# A nanobody against a Cellulomonas CPCC domain protein

The target was a cysteine-rich CPCC domain-containing protein from Cellulomonas, possibly a single domain of the full protein.

Target sequence: MAGAYGWTTAPDADACRVCGWDLGEPGWTQEPQYVICPCCGAEAGVDDLDERMARAYLIRWIAGGGRWFAAAERPARWSLTSHLSRVGLSVSRAEFPRS

The binder was a 126-residue nanobody, numbered sequentially along its chain and not by an antibody scheme.

Starting sequence: QVQLVESGGGLVQAGDSLRLSCAASGRTSSIKFMGWFRQALGKEREFVAVINWYSGETYYTDSVKGRFTISRDNAKNTVYLQMNSLKPEDTAVYYCARVRGPFPSLSELLDLADYWGQGTQVTVSS

Co-folded model of the target and the binder:
Amino acid sequence: MAGAYGWTTAPDADACRVCGWDLGEPGWTQEPQYVICPCCGAEAGVDDLDERMARAYLIRWIAGGGRWFAAAERPARWSLTSHLSRVGLSVSRAEFPRS
Amino acid sequence: QVQLVESGGGLVQAGDSLRLSCAASGRTSSIKFMGWFRQALGKEREFVAVINWYSGETYYTDSVKGRFTISRDNAKNTVYLQMNSLKPEDTAVYYCARVRGPFPSLSELLDLADYWGQGTQVTVSS
């Protein structure tokens, strides 16, 4: 898959299918576990049913500044740029939804 | 799957305060954002305030900043709107809604609201 650490159909993967954050538990097994990613806020089974949905969520999240959804859980040294580089994701401004 | 019930509306005089409540029931674990919207007679429904259910971060439309405060009580699955220094132009039906994230700008919030309460009337006389 092009989105190396984001989108995956592998069951039991711990990475958020949208933003690649390590959930510490699977968002999906054979079926969605409805885990809400503390980083991007995506809900497994709701926002990530296919790659197109996951990508659309990612673009909107980044267009809104890529802010931590559960801000109290944000690591002190985390940055959006560093995170996206580490997980191999990018979004161009041309992909942003109209505002 | 989520049911929302507003309360606390009424008739008040300009300068008064009023507190609206919105009780959520059903599948409340799916709540990420909760918001208040309003619709005055003859106008389109508009965004008032939204709160991130997890972080408590809040956002407001410009016309209510400094006067209105959105808050939540997670134990009661309830969101509140404290409205101070009410003006006749605040007269509207006020709606509680669950809002999907993310929202790149506040102008998208109305389109992201997917479960709505029945509304509660707030009337502010001069």

The target site combined strand residues I36 and G41 to E43, a helical face bearing Y57, R60, W61, A63 and G64, and the stretch from R67 to A71. Loop residues D47 and P97 also belonged to it. In the starting model, the nanobody's CDR1 met the strands, CDR1 and CDR2 gathered around target F69, and CDR3 lay against the helix.

All structures and outcomes here came from prediction, and none was confirmed by experiment. Each round was compared with the reference, the best design up to that point.

## 1. K32L/P102Q

K32L/P102Q scored far below the reference. Binder K32 in CDR1 had formed a salt bridge with target D47, hydrogen-bonded to the G41 backbone and leaned on I36 and F69. Binder P102 in CDR3 had nestled against target Y57, R60 and W61, with a backbone hydrogen bond to R60. The variant could not be placed reliably. Leucine lacks the charged tip and glutamine the rigid ring, so either change could have been responsible.

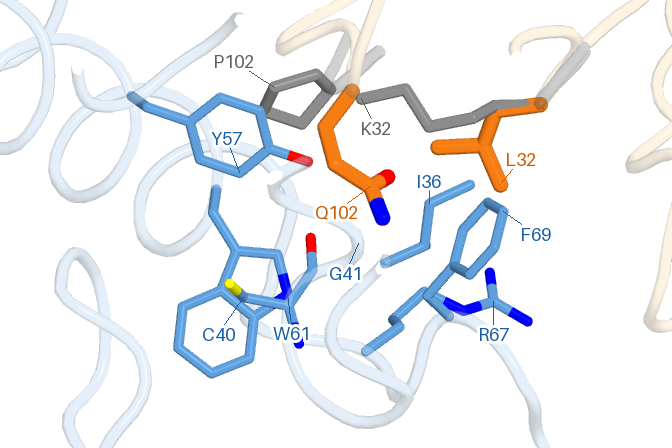
K32L/P102Q laid onto the earlier pose near target I36, G41, Y57, W61 and F69, with old side chains gray, new ones orange and target residues blue. In every panel, a dashed line is a polar contact in that particular model; some don't hold up in repeat predictions, and the text doesn't count them.

## 2. R27W/N52Y

The calculation strongly disfavored R27W/N52Y. Binder R27 in CDR1 had paired with target E43, while N52 in CDR2 had rested on target F69 and hydrogen-bonded to its backbone. No dependable pose emerged. A bulky tyrosine may have been unable to reproduce asparagine's close approach, though its effect was not separated from the loss of the arginine.

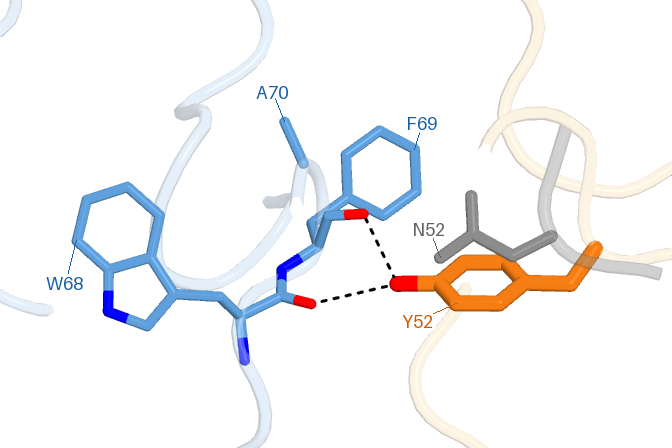
N52Y beside target W68, F69 and A70.

## 3. Y54F/P102F

Y54F/P102F was expected to hurt considerably. Binder Y54 in CDR2 had covered target I36, F69 and A70, and phenylalanine removed only its hydroxyl. Replacing P102 with a large aromatic group against the helix seemed the more drastic change, but the uncertain pose left that an inference.

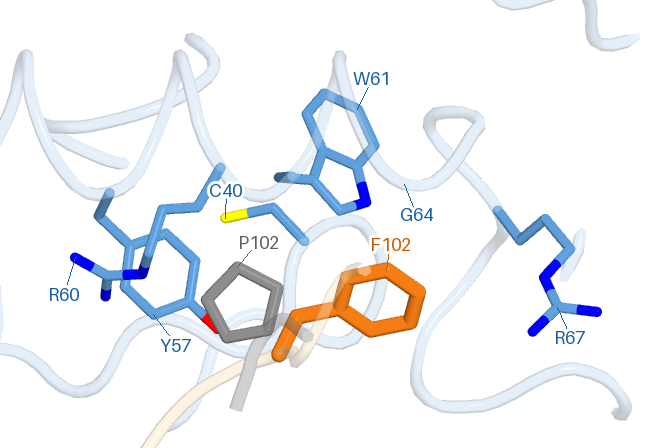
P102F among target Y57, R60, W61 and G64.

## 4. S55N/L106Y

This pair, S55N/L106Y, fell far below the reference. Binder S55 in CDR2 had sat against target A71, whereas L106 in CDR3 had no stable contact. Both side chains grew, and the complex was no longer predicted with confidence. Crowding or a changed loop shape was possible, but the contacts did not settle the cause.

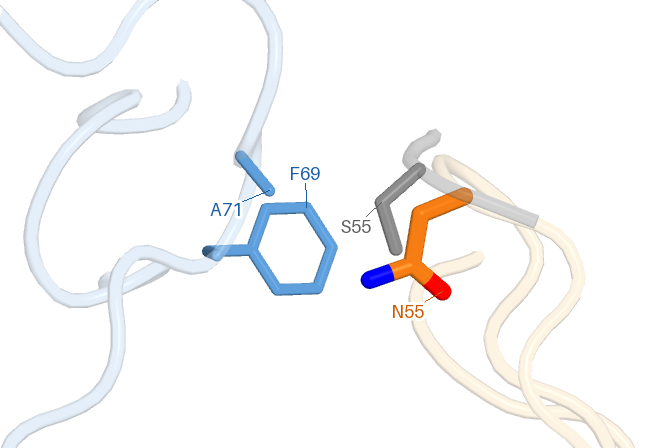
S55N near target F69 and A71.

## 5. G101D/S107E

G101D/S107E was heavily disfavored. In CDR3, G101 had only grazed target Y57, and S107 had only grazed target S99. Acidic groups might seem suited to the neighborhood of target R60, yet no trustworthy pose resulted. The loop may have needed glycine's backbone freedom or tolerated the added charge poorly.

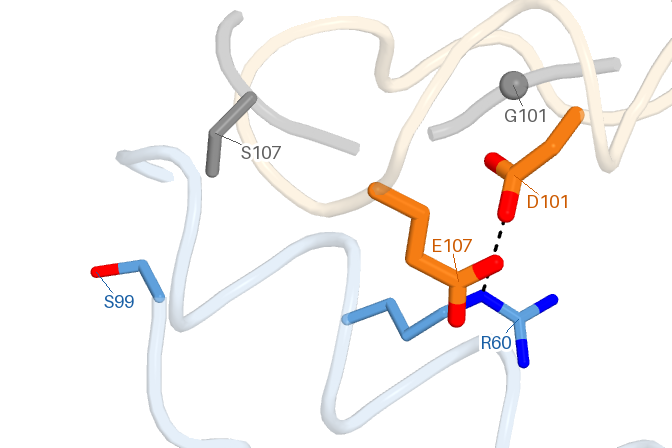
G101D/S107E with target R60 and S99.

## 6. E57Q

E57Q alone scored far below the reference. Binder E57 in CDR2 had formed a salt bridge with target R67, and the variant had no well-defined position on the target. Glutamine keeps nearly the same shape without the charge, which suggested that the charge mattered to the starting design.

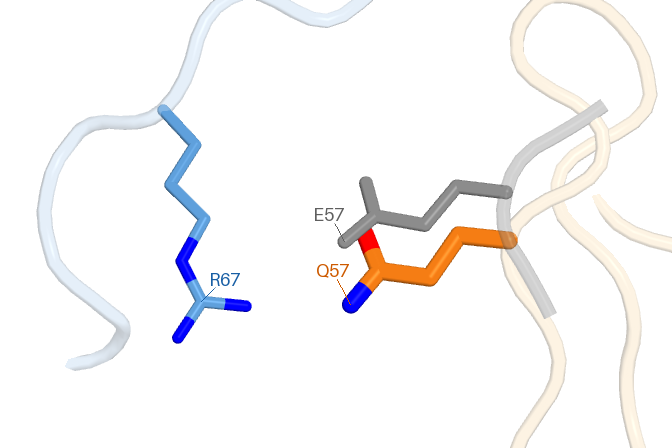
E57Q next to target R67.

## 7. Y54I/F103W

The calculation favored Y54I/F103W, which became the reference. Binder I54 kept tyrosine's contacts with target F69 and A70 but gave up I36. In CDR3, F103 had brushed target R60, and W103 brushed G64 as well. A compact, branched side chain may have suited the F69 and A70 surface, but these modest shifts did not reveal which substitution helped.

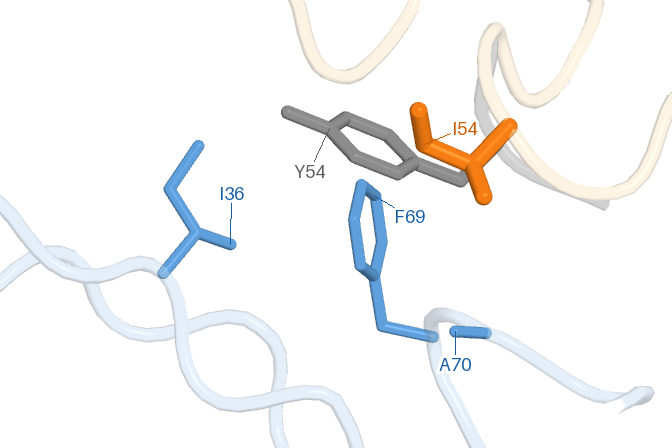
Y54I against target I36, F69 and A70.

## 8. K32R

K32R was expected to hurt. Binder R32 retained lysine's salt bridge to target D47, its hydrogen bond to the G41 backbone and its packing on I36 and F69. The contacts therefore did not explain the loss, although the broader guanidinium group may have fitted less comfortably.

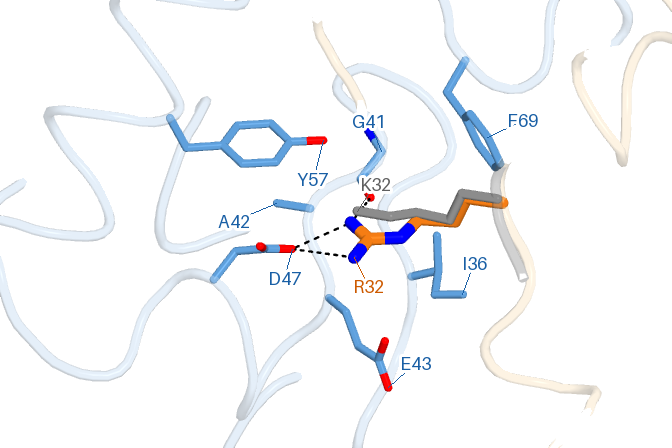
K32R among target I36, G41, D47 and F69.

## 9. N52G/P104F

N52G/P104F scored far below the reference. Glycine removed the binder side chain that had engaged target F69, while phenylalanine put a large ring where binder P104 in CDR3 had rested on target A63. The prediction gave no reliable arrangement, so lost contact and added bulk could not be told apart.

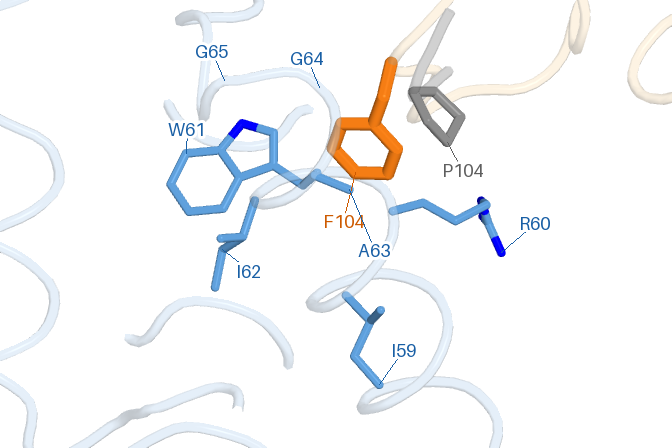
P104F laid onto the earlier pose beside target R60, A63 and G64.

## 10. S30T/P102L

The calculation came out strongly against S30T/P102L. Binder S30 in CDR1 had made only glancing contact with target E43, whereas P102 had been seated on Y57, R60 and W61. The variant's placement was uncertain. Leucine preserves hydrophobicity but not proline's backbone constraint, hinting that shape mattered here, although S30T could have contributed.

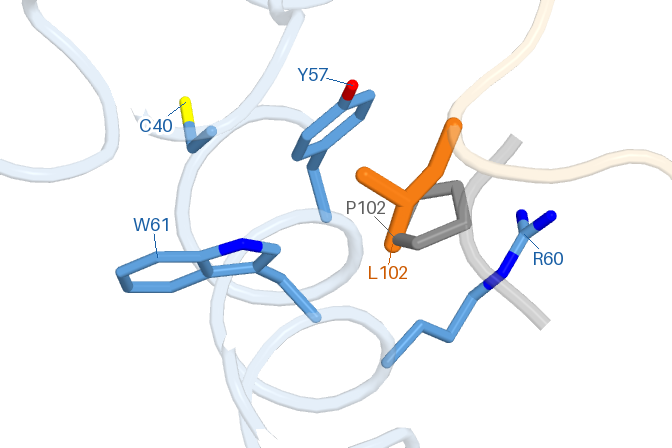
P102L near target Y57, R60 and W61.

## 11. F33V

On its own, F33V was expected to hurt badly. Binder F33 in CDR1 had packed against target F69, and with valine the model found no convincing pose. The shorter side chain probably could not replace the contact between aromatic rings.

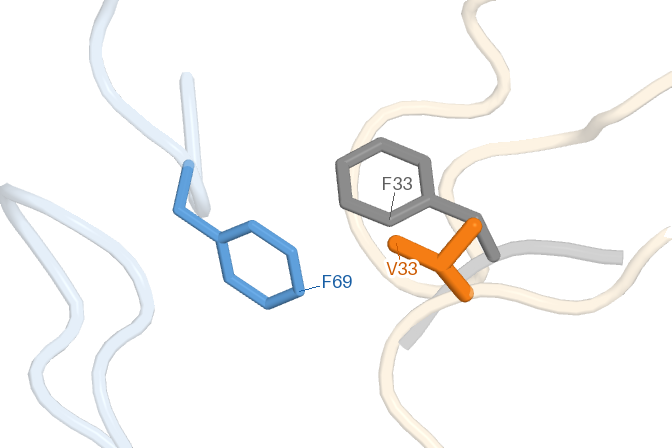
F33V facing target F69.

## 12. R27M/P104I

R27M/P104I scored above the reference and replaced it. Binder R27 had already lost its steady contact with the target, and M27 made none either. Whereas P104 had packed only on target A63, I104 also reached G64 and P97. Binder E108 also regained a salt bridge to target R60 that had been present at the start. Fuller nonpolar coverage by isoleucine was a plausible explanation, though it was not tested alone.

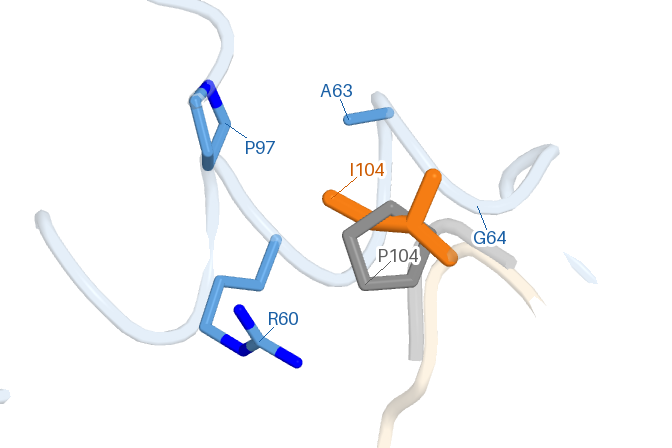
P104I with target R60, A63, G64 and P97.

## 13. N52T/P102Y

N52T/P102Y was disfavored by a wide margin, and its pose was unreliable. Threonine at binder position 52 may have been too short to hydrogen-bond to the target F69 backbone. Tyrosine replaced the compact proline against target Y57, R60 and W61. The result matched earlier losses at both positions without distinguishing between them.

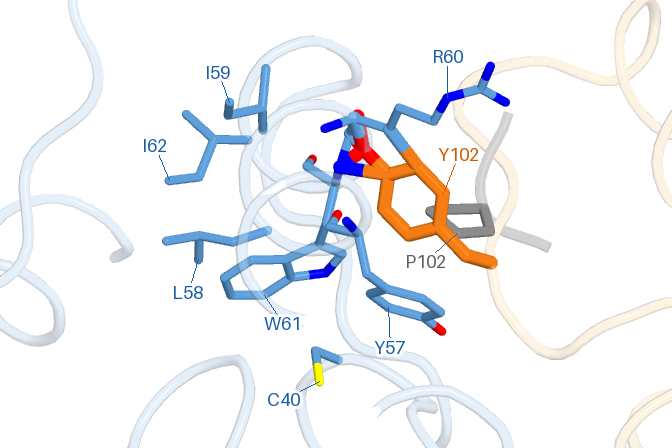
P102Y beside target Y57, R60 and W61.

## 14. F33Y/Y59D

F33Y/Y59D scored about level with the reference and was not kept. Binder Y33 packed on target F69 as phenylalanine had. In CDR2, Y59 had lightly touched target R67, but D59 formed no lasting contact despite its complementary charge. Together with F33V, this suggested that position 33 needed an aromatic ring and could accommodate a hydroxyl.

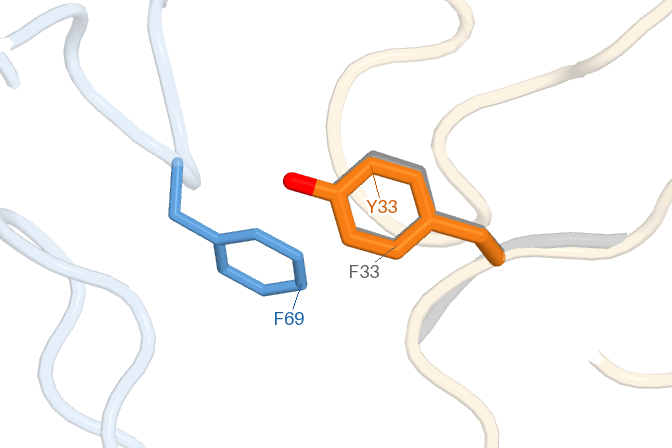
F33Y facing target F69.

## 15. I54L/S55G

The calculation disfavored I54L/S55G. Binder L54 held on to target F69 but lost A70. Position 55 only skimmed target F69 and A71, whether serine or glycine. Leucine's different branching may have covered the surface less well, or glycine may have loosened CDR2.

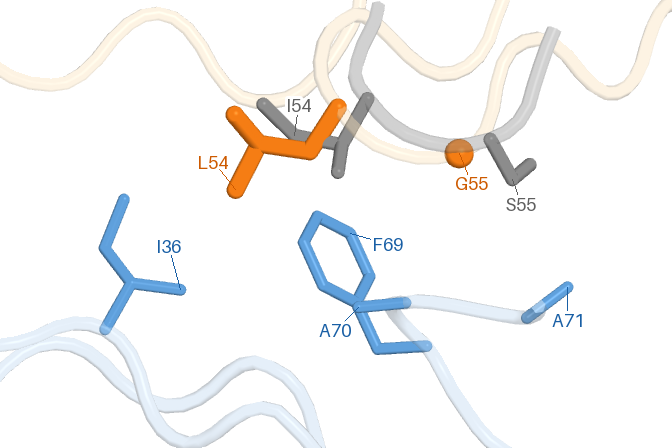
I54L/S55G near target I36, F69, A70 and A71.

## 16. L109F

L109F was expected to help and was kept. Neither leucine nor phenylalanine at this CDR3 position touched the target consistently. However, binder W103 now packed on target R67 and gained a backbone hydrogen bond with it. The benefit thus appeared indirect, perhaps arising from the larger ring supporting a different CDR3 conformation.

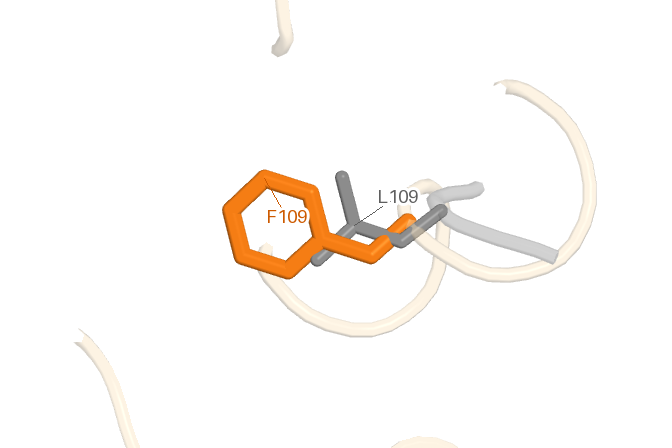
L109F, with no target residue close enough to be drawn.

## The resulting design

The best design came from round 16 and carried R27M/Y54I/F103W/P104I/L109F. It scored far above the start, and its interface was predicted with confidence.

Final sequence: QVQLVESGGGLVQAGDSLRLSCAASGMTSSIKFMGWFRQALGKEREFVAVINWISGETYYTDSVKGRFTISRDNAKNTVYLQMNSLKPEDTAVYYCARVRGPWISLSEFLDLADYWGQGTQVTVSS

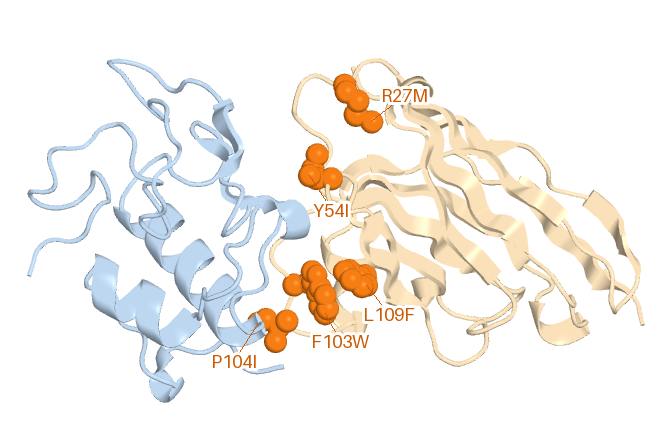
The final complex, with the target pale blue, the binder pale orange and side chains that differ from the start as orange spheres.

## What the predictions favored

Around target F69, the predictions favored lysine at binder position 32, which also reached D47 and the G41 backbone, and an aromatic ring at 33. They also favored asparagine at 52 for the backbone hydrogen bond and isoleucine at 54 to cover F69 and A70.

Along the helix, the preferred CDR3 placed P102 on target Y57, R60 and W61, and I104 across R60, A63, G64 and P97. Binder W103 met target R67, and the acidic E108 paired with R60. Phenylalanine was favored at 109 despite lying outside the contact surface.

The clearest substitutions to avoid were K32R, F33V and E57Q, each disfavored alone, although E57's salt bridge was not among the final contacts. Every variant replacing binder N52 or P102 also fared far worse. Each included a second substitution, so the case for preserving those residues was consistent but indirect.